# Changes to a minibinder against a Myxococcota host-attachment protein

The starting design was a 69-residue minibinder that laid two helices against a Myxococcota protein annotated as required for attachment to host cells (possibly one domain of it). Every structure and every effect on binding reported here came from computation, not experiment.

Target: MESTWFVVADRSQALLFEVHGSRMKPTLTPIETLESPERPRYERRGGQSSASGRRDLVSETRGAAEEQDSKFVRQIVERLTQAQHQRQFGRLVIAAPADFVGRLREVARGSLQKSVVREIIGDYTNDSVQALQERARRHEWLH

Starting design: MRFTPEELADARFALARLRRNERFFAAAGEGPDSPNMRKKRAEFLRWLERRYGRERARAVSRRVERALQ

Folding the sequences together gives this model.
Amino acid sequence: MESTWFVVADRSQALLFEVHGSRMKPTLTPIETLESPERPRYERRGGQSSASGRRDLVSETRGAAEEQDSKFVRQIVERLTQAQHQRQFGRLVIAAPADFVGRLREVARGSLQKSVVREIIGDYTNDSVQALQERARRHEWLH
Amino acid sequence: MRFTPEELADARFALARLRRNERFFAAAGEGPDSPNMRKKRAEFLRWLERRYGRERARAVSRRVERALQ
């Protein structure tokens, strides 16, 4: 029997669910959360690109943020790869912002990539489990 | 004890993550003192401890938690 996992992620966290029930009426069982190891820079700052003449500092800030994102993506991929090797899922559905999905593709390798049956663009990490179940049903995310 | 704005912001961030995890695991029927939640609390405290040391991390965590009660 092929189990399906549903991963809902953004830059700061990943929520891992096991999918149960029919694809027409799915239920989600919380398994685990992963958190980015560093506090994200989520303050507005209108000044990121307007680097006020501190060109080198702005480059370092951007590089640090990209490094943080890359570290978190590797953490997620490592965890999913471990679960795949342990045969905890055969199908993987991912919901995350577009840039995050792109980073996941860059890091993920063959067998994990082949398990990804669907990518959904968006940040749904603040939805309740009940809301996620309803969205997945309505939009047929887990078919 | 006085805390910097950065210490307070980090402690608030850790507490917010902890509250989200409480809701996440509650959907699986787990209470706030479940093994998963104990592990998450330890994880977030260690995160603060790496940044500020054990004593300050515990103190700022308690200060922020009291302010939100």

Helix 1 of the binder supplied most of the interface. Toward one end, its D10 and F13 met R39 in a target loop. In the middle, binder R17 hydrogen-bonded to the target backbone and binder N21 to target T33 and E35. Farther along, binder F24, F25 and A28 lay on the target's strands, and binder A27 touched V129 in a target helix. From helix 2, binder K40, E43, F44, W47 and R51 followed the target from T33 to R39.

## Helix 1 and the target loops

The F13M mutant was predicted to bind far more weakly than the starting design. Binder F13 had rested against target R39, whereas methionine found no lasting contact. Also lost were the salt bridges from binder D10 to target R39 and from binder K40 to target E35, and the hydrogen bond from binder R17 to the backbone of target S12. A flat ring may have steadied the arginine in a way that a flexible chain could not.

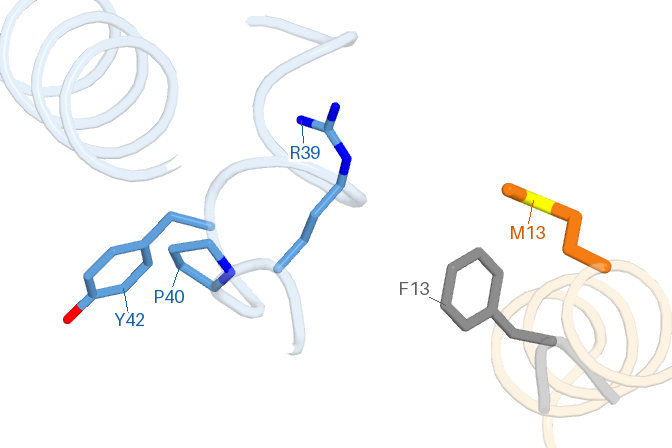
F13M near target R39, P40 and Y42, with the old side chain in gray, the new one in orange and target residues in blue. These views use one predicted model apiece and draw its polar contacts as dashes; some don't hold up in repeat predictions, and the text doesn't count them.

For R17V, the computation gave much weaker binding. Binder R17 had reached the backbone of target S12 and S36 while lying against E35, and with valine the binder could not be placed reliably. The short, nonpolar side chain presumably could not tie those two target loops together.

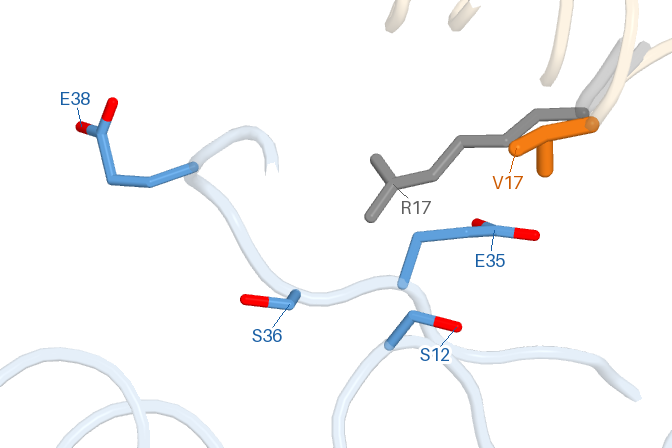
R17V laid onto the earlier design's pose, beside target S12, E35, S36 and E38.

With R17G, modelled binding came out far weaker than for the starting design, and again no dependable pose emerged. Glycine has no side chain to replace the arginine's hydrogen bonds, and it tends to loosen a helix. Together with valine, it suggested that this position needed reach and hydrogen-bond donors.

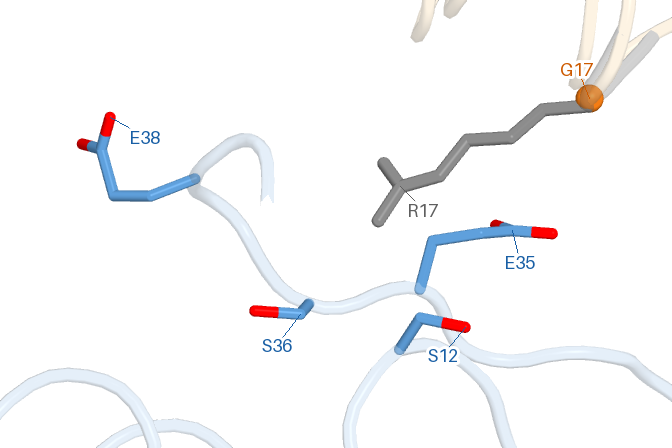
R17G overlaid on the earlier design's pose, with target S12, E35, S36 and E38.

The predicted outcome for D10Q, against the starting design, was a large loss. Binder D10 had formed a salt bridge with target R39, and the mutant's position on the target was uncertain. Glutamine is polar but neutral, so the missing negative charge was the likely cause.

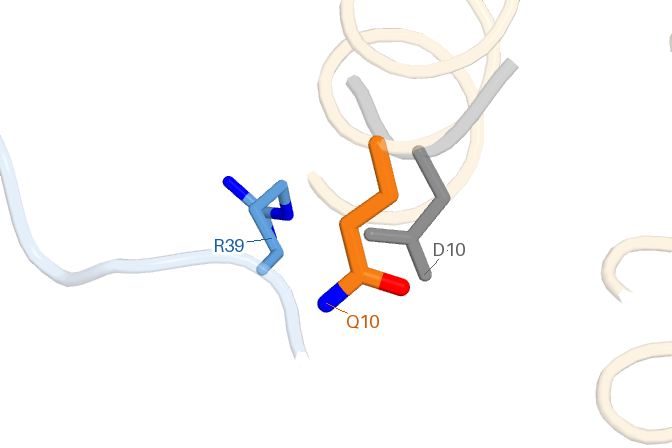
D10Q placed on the earlier design's pose, next to target R39.

## The strand surface and the R39 loop

N21Y/F24R was evaluated next, and the computed call was strongly unfavorable. Binder N21 had hydrogen-bonded to target T33 and E35, while binder F24 had nestled among target L15, F17, P30, E32 and T33. The mutant had no trustworthy pose. A charge on that partly hydrophobic patch and a bulky ring at a compact polar site were both plausible liabilities, but their effects could not be separated.

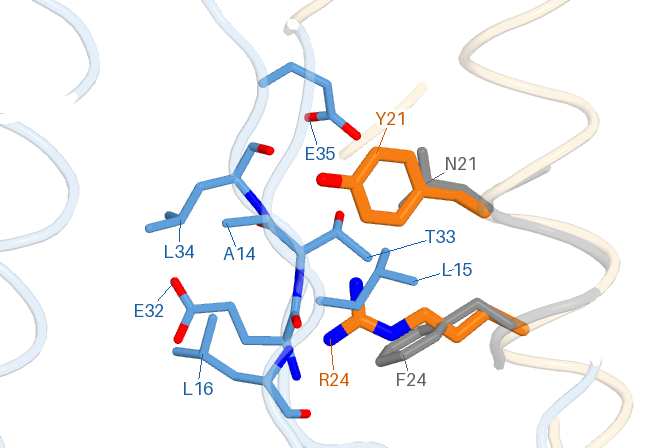
N21Y/F24R laid onto the earlier design's pose, with target residues including L15, E32, T33 and E35.

After A9K/A28Q, predicted binding deteriorated sharply. Binder A9 had only grazed target R39, and binder A28 had sat against target P30. No convincing arrangement was found for the mutant. Lysine may have repelled the arginine, or glutamine may have been too large for the space beside the proline.

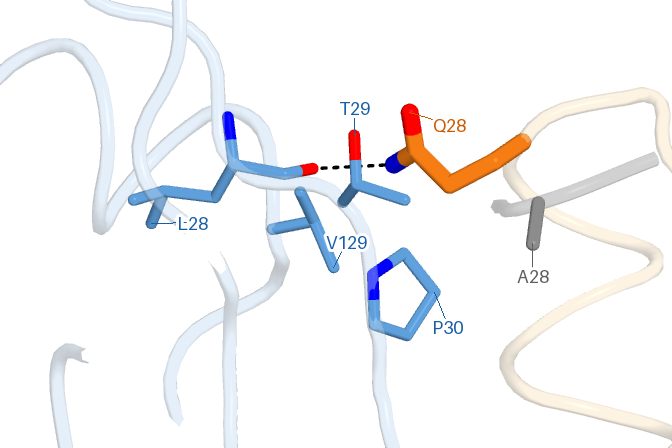
A28Q beside target L28, T29, P30 and V129.

Much weaker binding was computed for F13E/E43K. In helix 2, binder E43 had been close to the like-charged target E35, so a lysine there looked chemically reasonable. The other change, however, removed the binder's ring from target R39, and the mutant could not be positioned with confidence. The F13M result pointed toward the lost ring, although E43K was never tested alone.

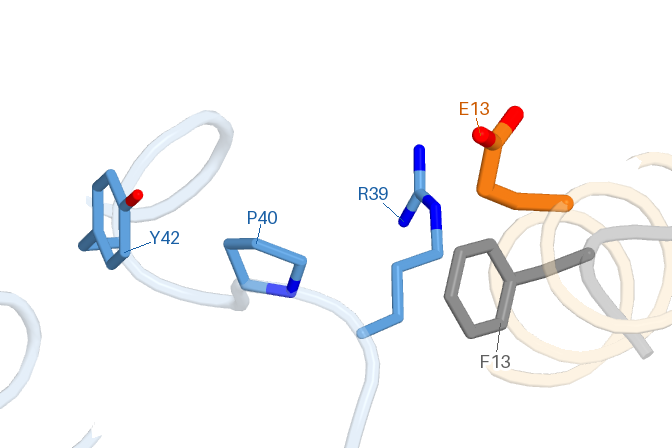
F13E with target R39, P40 and Y42.

## Helix 1 from target N126 to P40

With R20K, predicted binding came out stronger than for the starting design. Binder R20 had merely brushed target Q13 and N126. The lysine hydrogen-bonded to those residues and to the backbone of target T125, and also lay against Q13. Its compact ammonium group seemed to fit this polar site better than arginine's broad tip.

Nearby, binder R17 gave up its bond to the backbone of target S36 but gained packing against target Q13 and a salt bridge with target E35. Binder E43 was no longer close to that glutamate. R20K was carried forward as the best design so far.

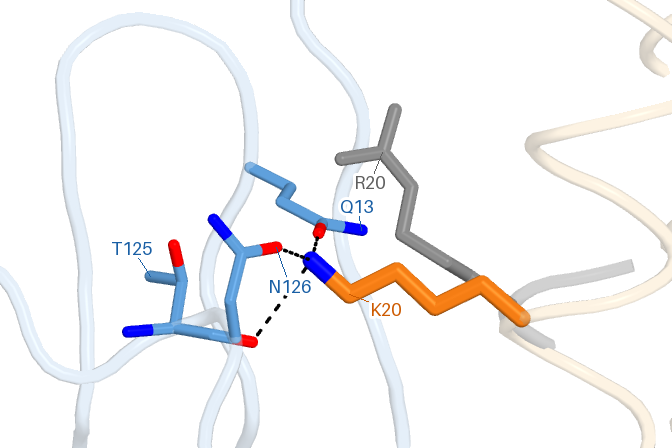
R20K among target Q13, T125 and N126.

Relative to that design, the modelled outcome for F13G was a large loss. The binder's ring had by now covered target P40 as well as R39, and glycine held neither. The binder shifted: its F24 left target E32 and met V129, its F25 reached target P30, and its R17 lost the packing with target Q13 and the salt bridge with E35. The new contacts evidently did not make up for the ring.

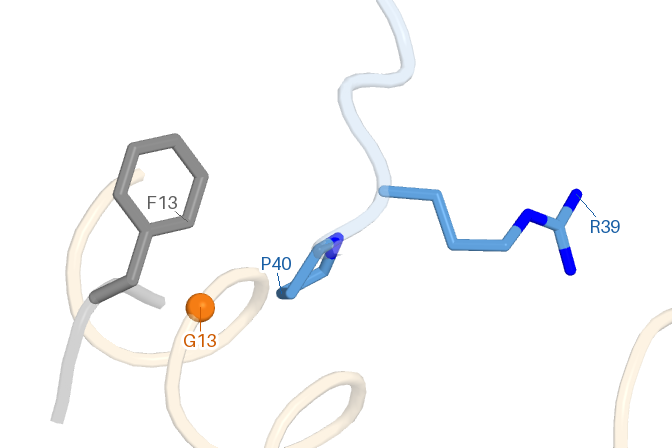
F13G opposite target R39 and P40.

## Helix 2 along the target strand and loop

For R2G/W47Q, the predicted effect on binding was unfavorable. Binder position 2, in a loop, had no persistent target contact before or after. Binder W47 had leaned on target R39, whereas the glutamine lay against target P37. Binder R17 traded its target Q13 packing and E35 salt bridge for its earlier bond to the S36 backbone. Like charges also drew together, binder E43 with target E35 and binder R51 with target R39. These rearrangements could have explained the decline, though neither change was isolated.

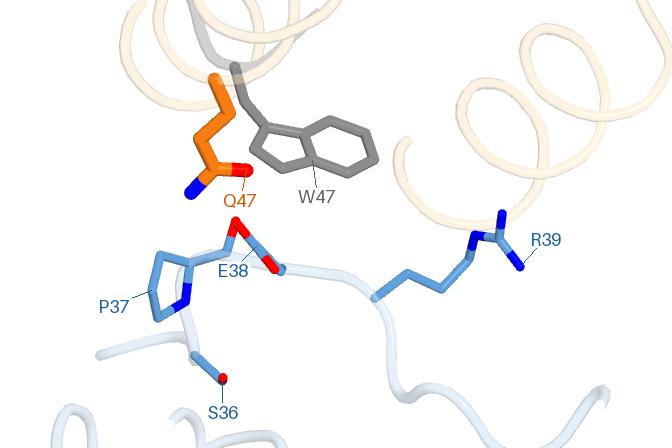
W47Q alongside target S36, P37, E38 and R39.

Modelled binding deteriorated greatly after K20Y/F44K. The tyrosine touched target L15 but gave up the hydrogen bonds that binder K20 had made with target Q13, T125 and N126. Binder F44 had rested on target E35, and the lysine replacing it formed a salt bridge there. Losing the polar network was a plausible cause, as was losing the phenylalanine's packing, and the new salt bridge did not rescue the pair.

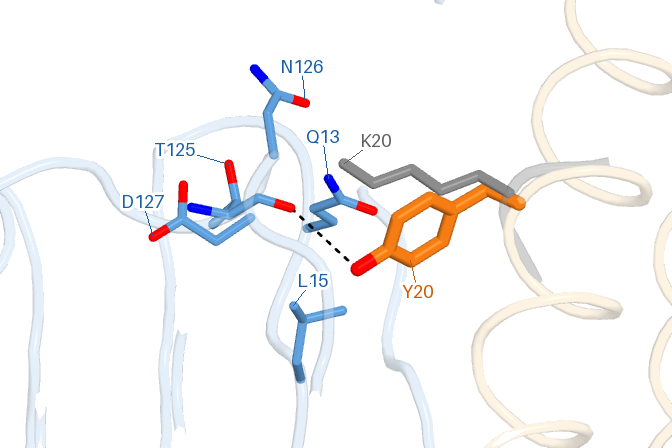
K20Y with target Q13, L15, T125, N126 and D127.

For W47K/R51K, the computation gave tighter binding than for the best design so far. Binder position 47 exchanged its packing against target R39 for a hydrogen bond to the backbone of target S36. Binder position 51 lost a salt bridge with target E38 and ended up near the like-charged target R41. The backbone bond may have helped, but the contacts did not fully explain the gain, and neither change could be credited alone. Both were kept alongside R20K.

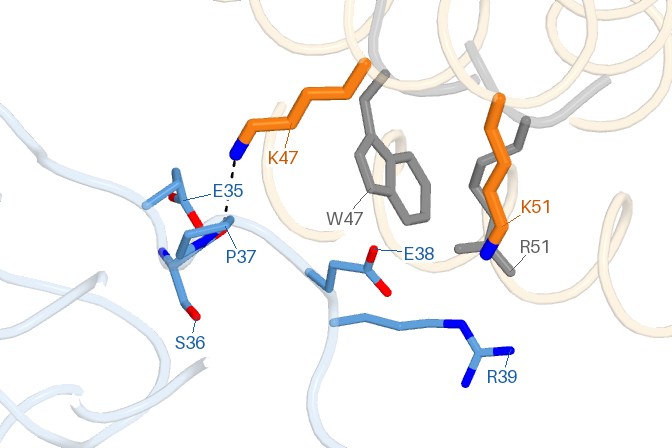
W47K/R51K along the target stretch from E35 to R39.

## Helix 1 at target V129 and R39

With D10T/A27L, predicted binding came out far weaker than for the best design so far, and no reliable pose was found. Threonine removed the charge that binder D10 had paired with target R39, as glutamine had earlier. Leucine may also have crowded target V129, where binder A27 had fitted, but its share of the loss remained unknown.

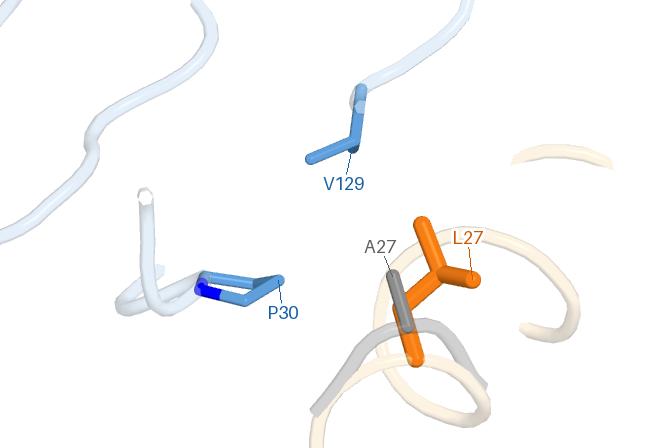
A27L near target P30 and V129.

The computed outcome for F13Q was a loss. The binder's glutamine did not keep the ring's hold on target R39 and P40, and the salt bridge from binder D10 to target R39 disappeared, as it had with methionine. The contacts did not show why the decline was milder than for methionine or glycine, which had been tried in earlier designs.

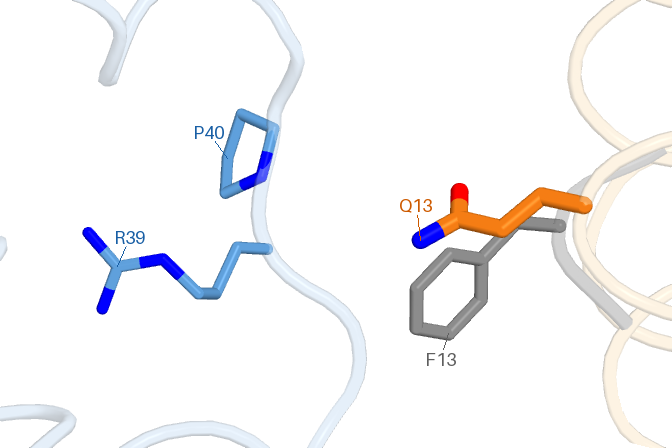
F13Q beside target R39 and P40.

F13Y was predicted to be about neutral for binding. Tyrosine lay against target R39 and P40 as phenylalanine had, supporting the inference that the aromatic ring was what mattered. Binder R17 gained a hydrogen bond to target Q13 while losing its bond to the side chain of target S12 and its packing against E35. The change was not kept.

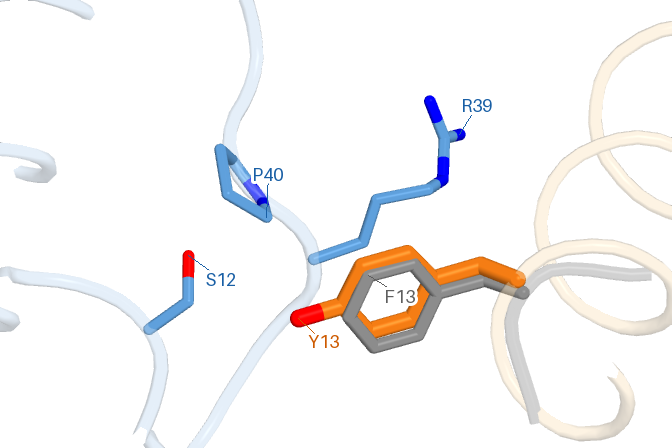
F13Y with target S12, R39 and P40.

After E6W, predicted binding deteriorated severely. In the best design so far, binder E6 had formed a salt bridge with target R39, and tryptophan made no stable target contact in its place. As at binder position 10, a negative charge appeared to suit this basic part of the loop.

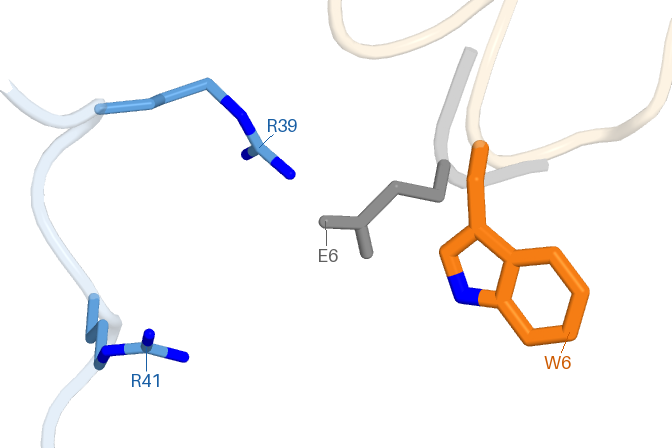
E6W near target R39 and R41.

## The whole interface

The best design overall was R20K/W47K/R51K. It was predicted to bind far better than the starting design, and its interface was modelled with confidence.

Final design: MRFTPEELADARFALARLRKNERFFAAAGEGPDSPNMRKKRAEFLRKLERKYGRERARAVSRRVERALQ

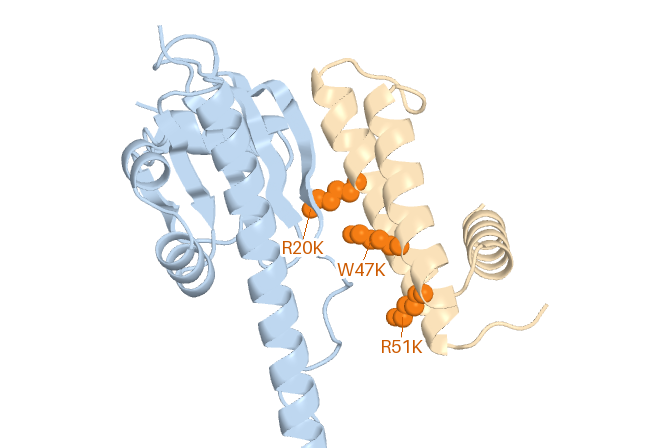
The whole final complex, with the target in pale blue, the binder in pale orange and the side chains changed by R20K/W47K/R51K as orange spheres.

The predictions favored a binder that met target R39 with acidic side chains at positions 6 and 10 and an aromatic ring, phenylalanine or tyrosine, at 13. In the middle of helix 1, they favored long, positively charged hydrogen-bond donors: arginine at 17 for target S12, Q13 and E35, and lysine at 20 for target Q13, T125 and N126. On helix 2, lysines at 47 and 51 were favored as a pair.

Evidence along the strands was less direct because those changes came in pairs. It supported keeping binder N21 compact and polar, F24 and F44 aromatic, and A27 and A28 small. Binder F25 and K40 also contacted the strands but were never varied. Above all, the predictions argued against removing the acids or the ring facing target R39, or replacing binder R17 with a small side chain that could not supply its hydrogen bonds.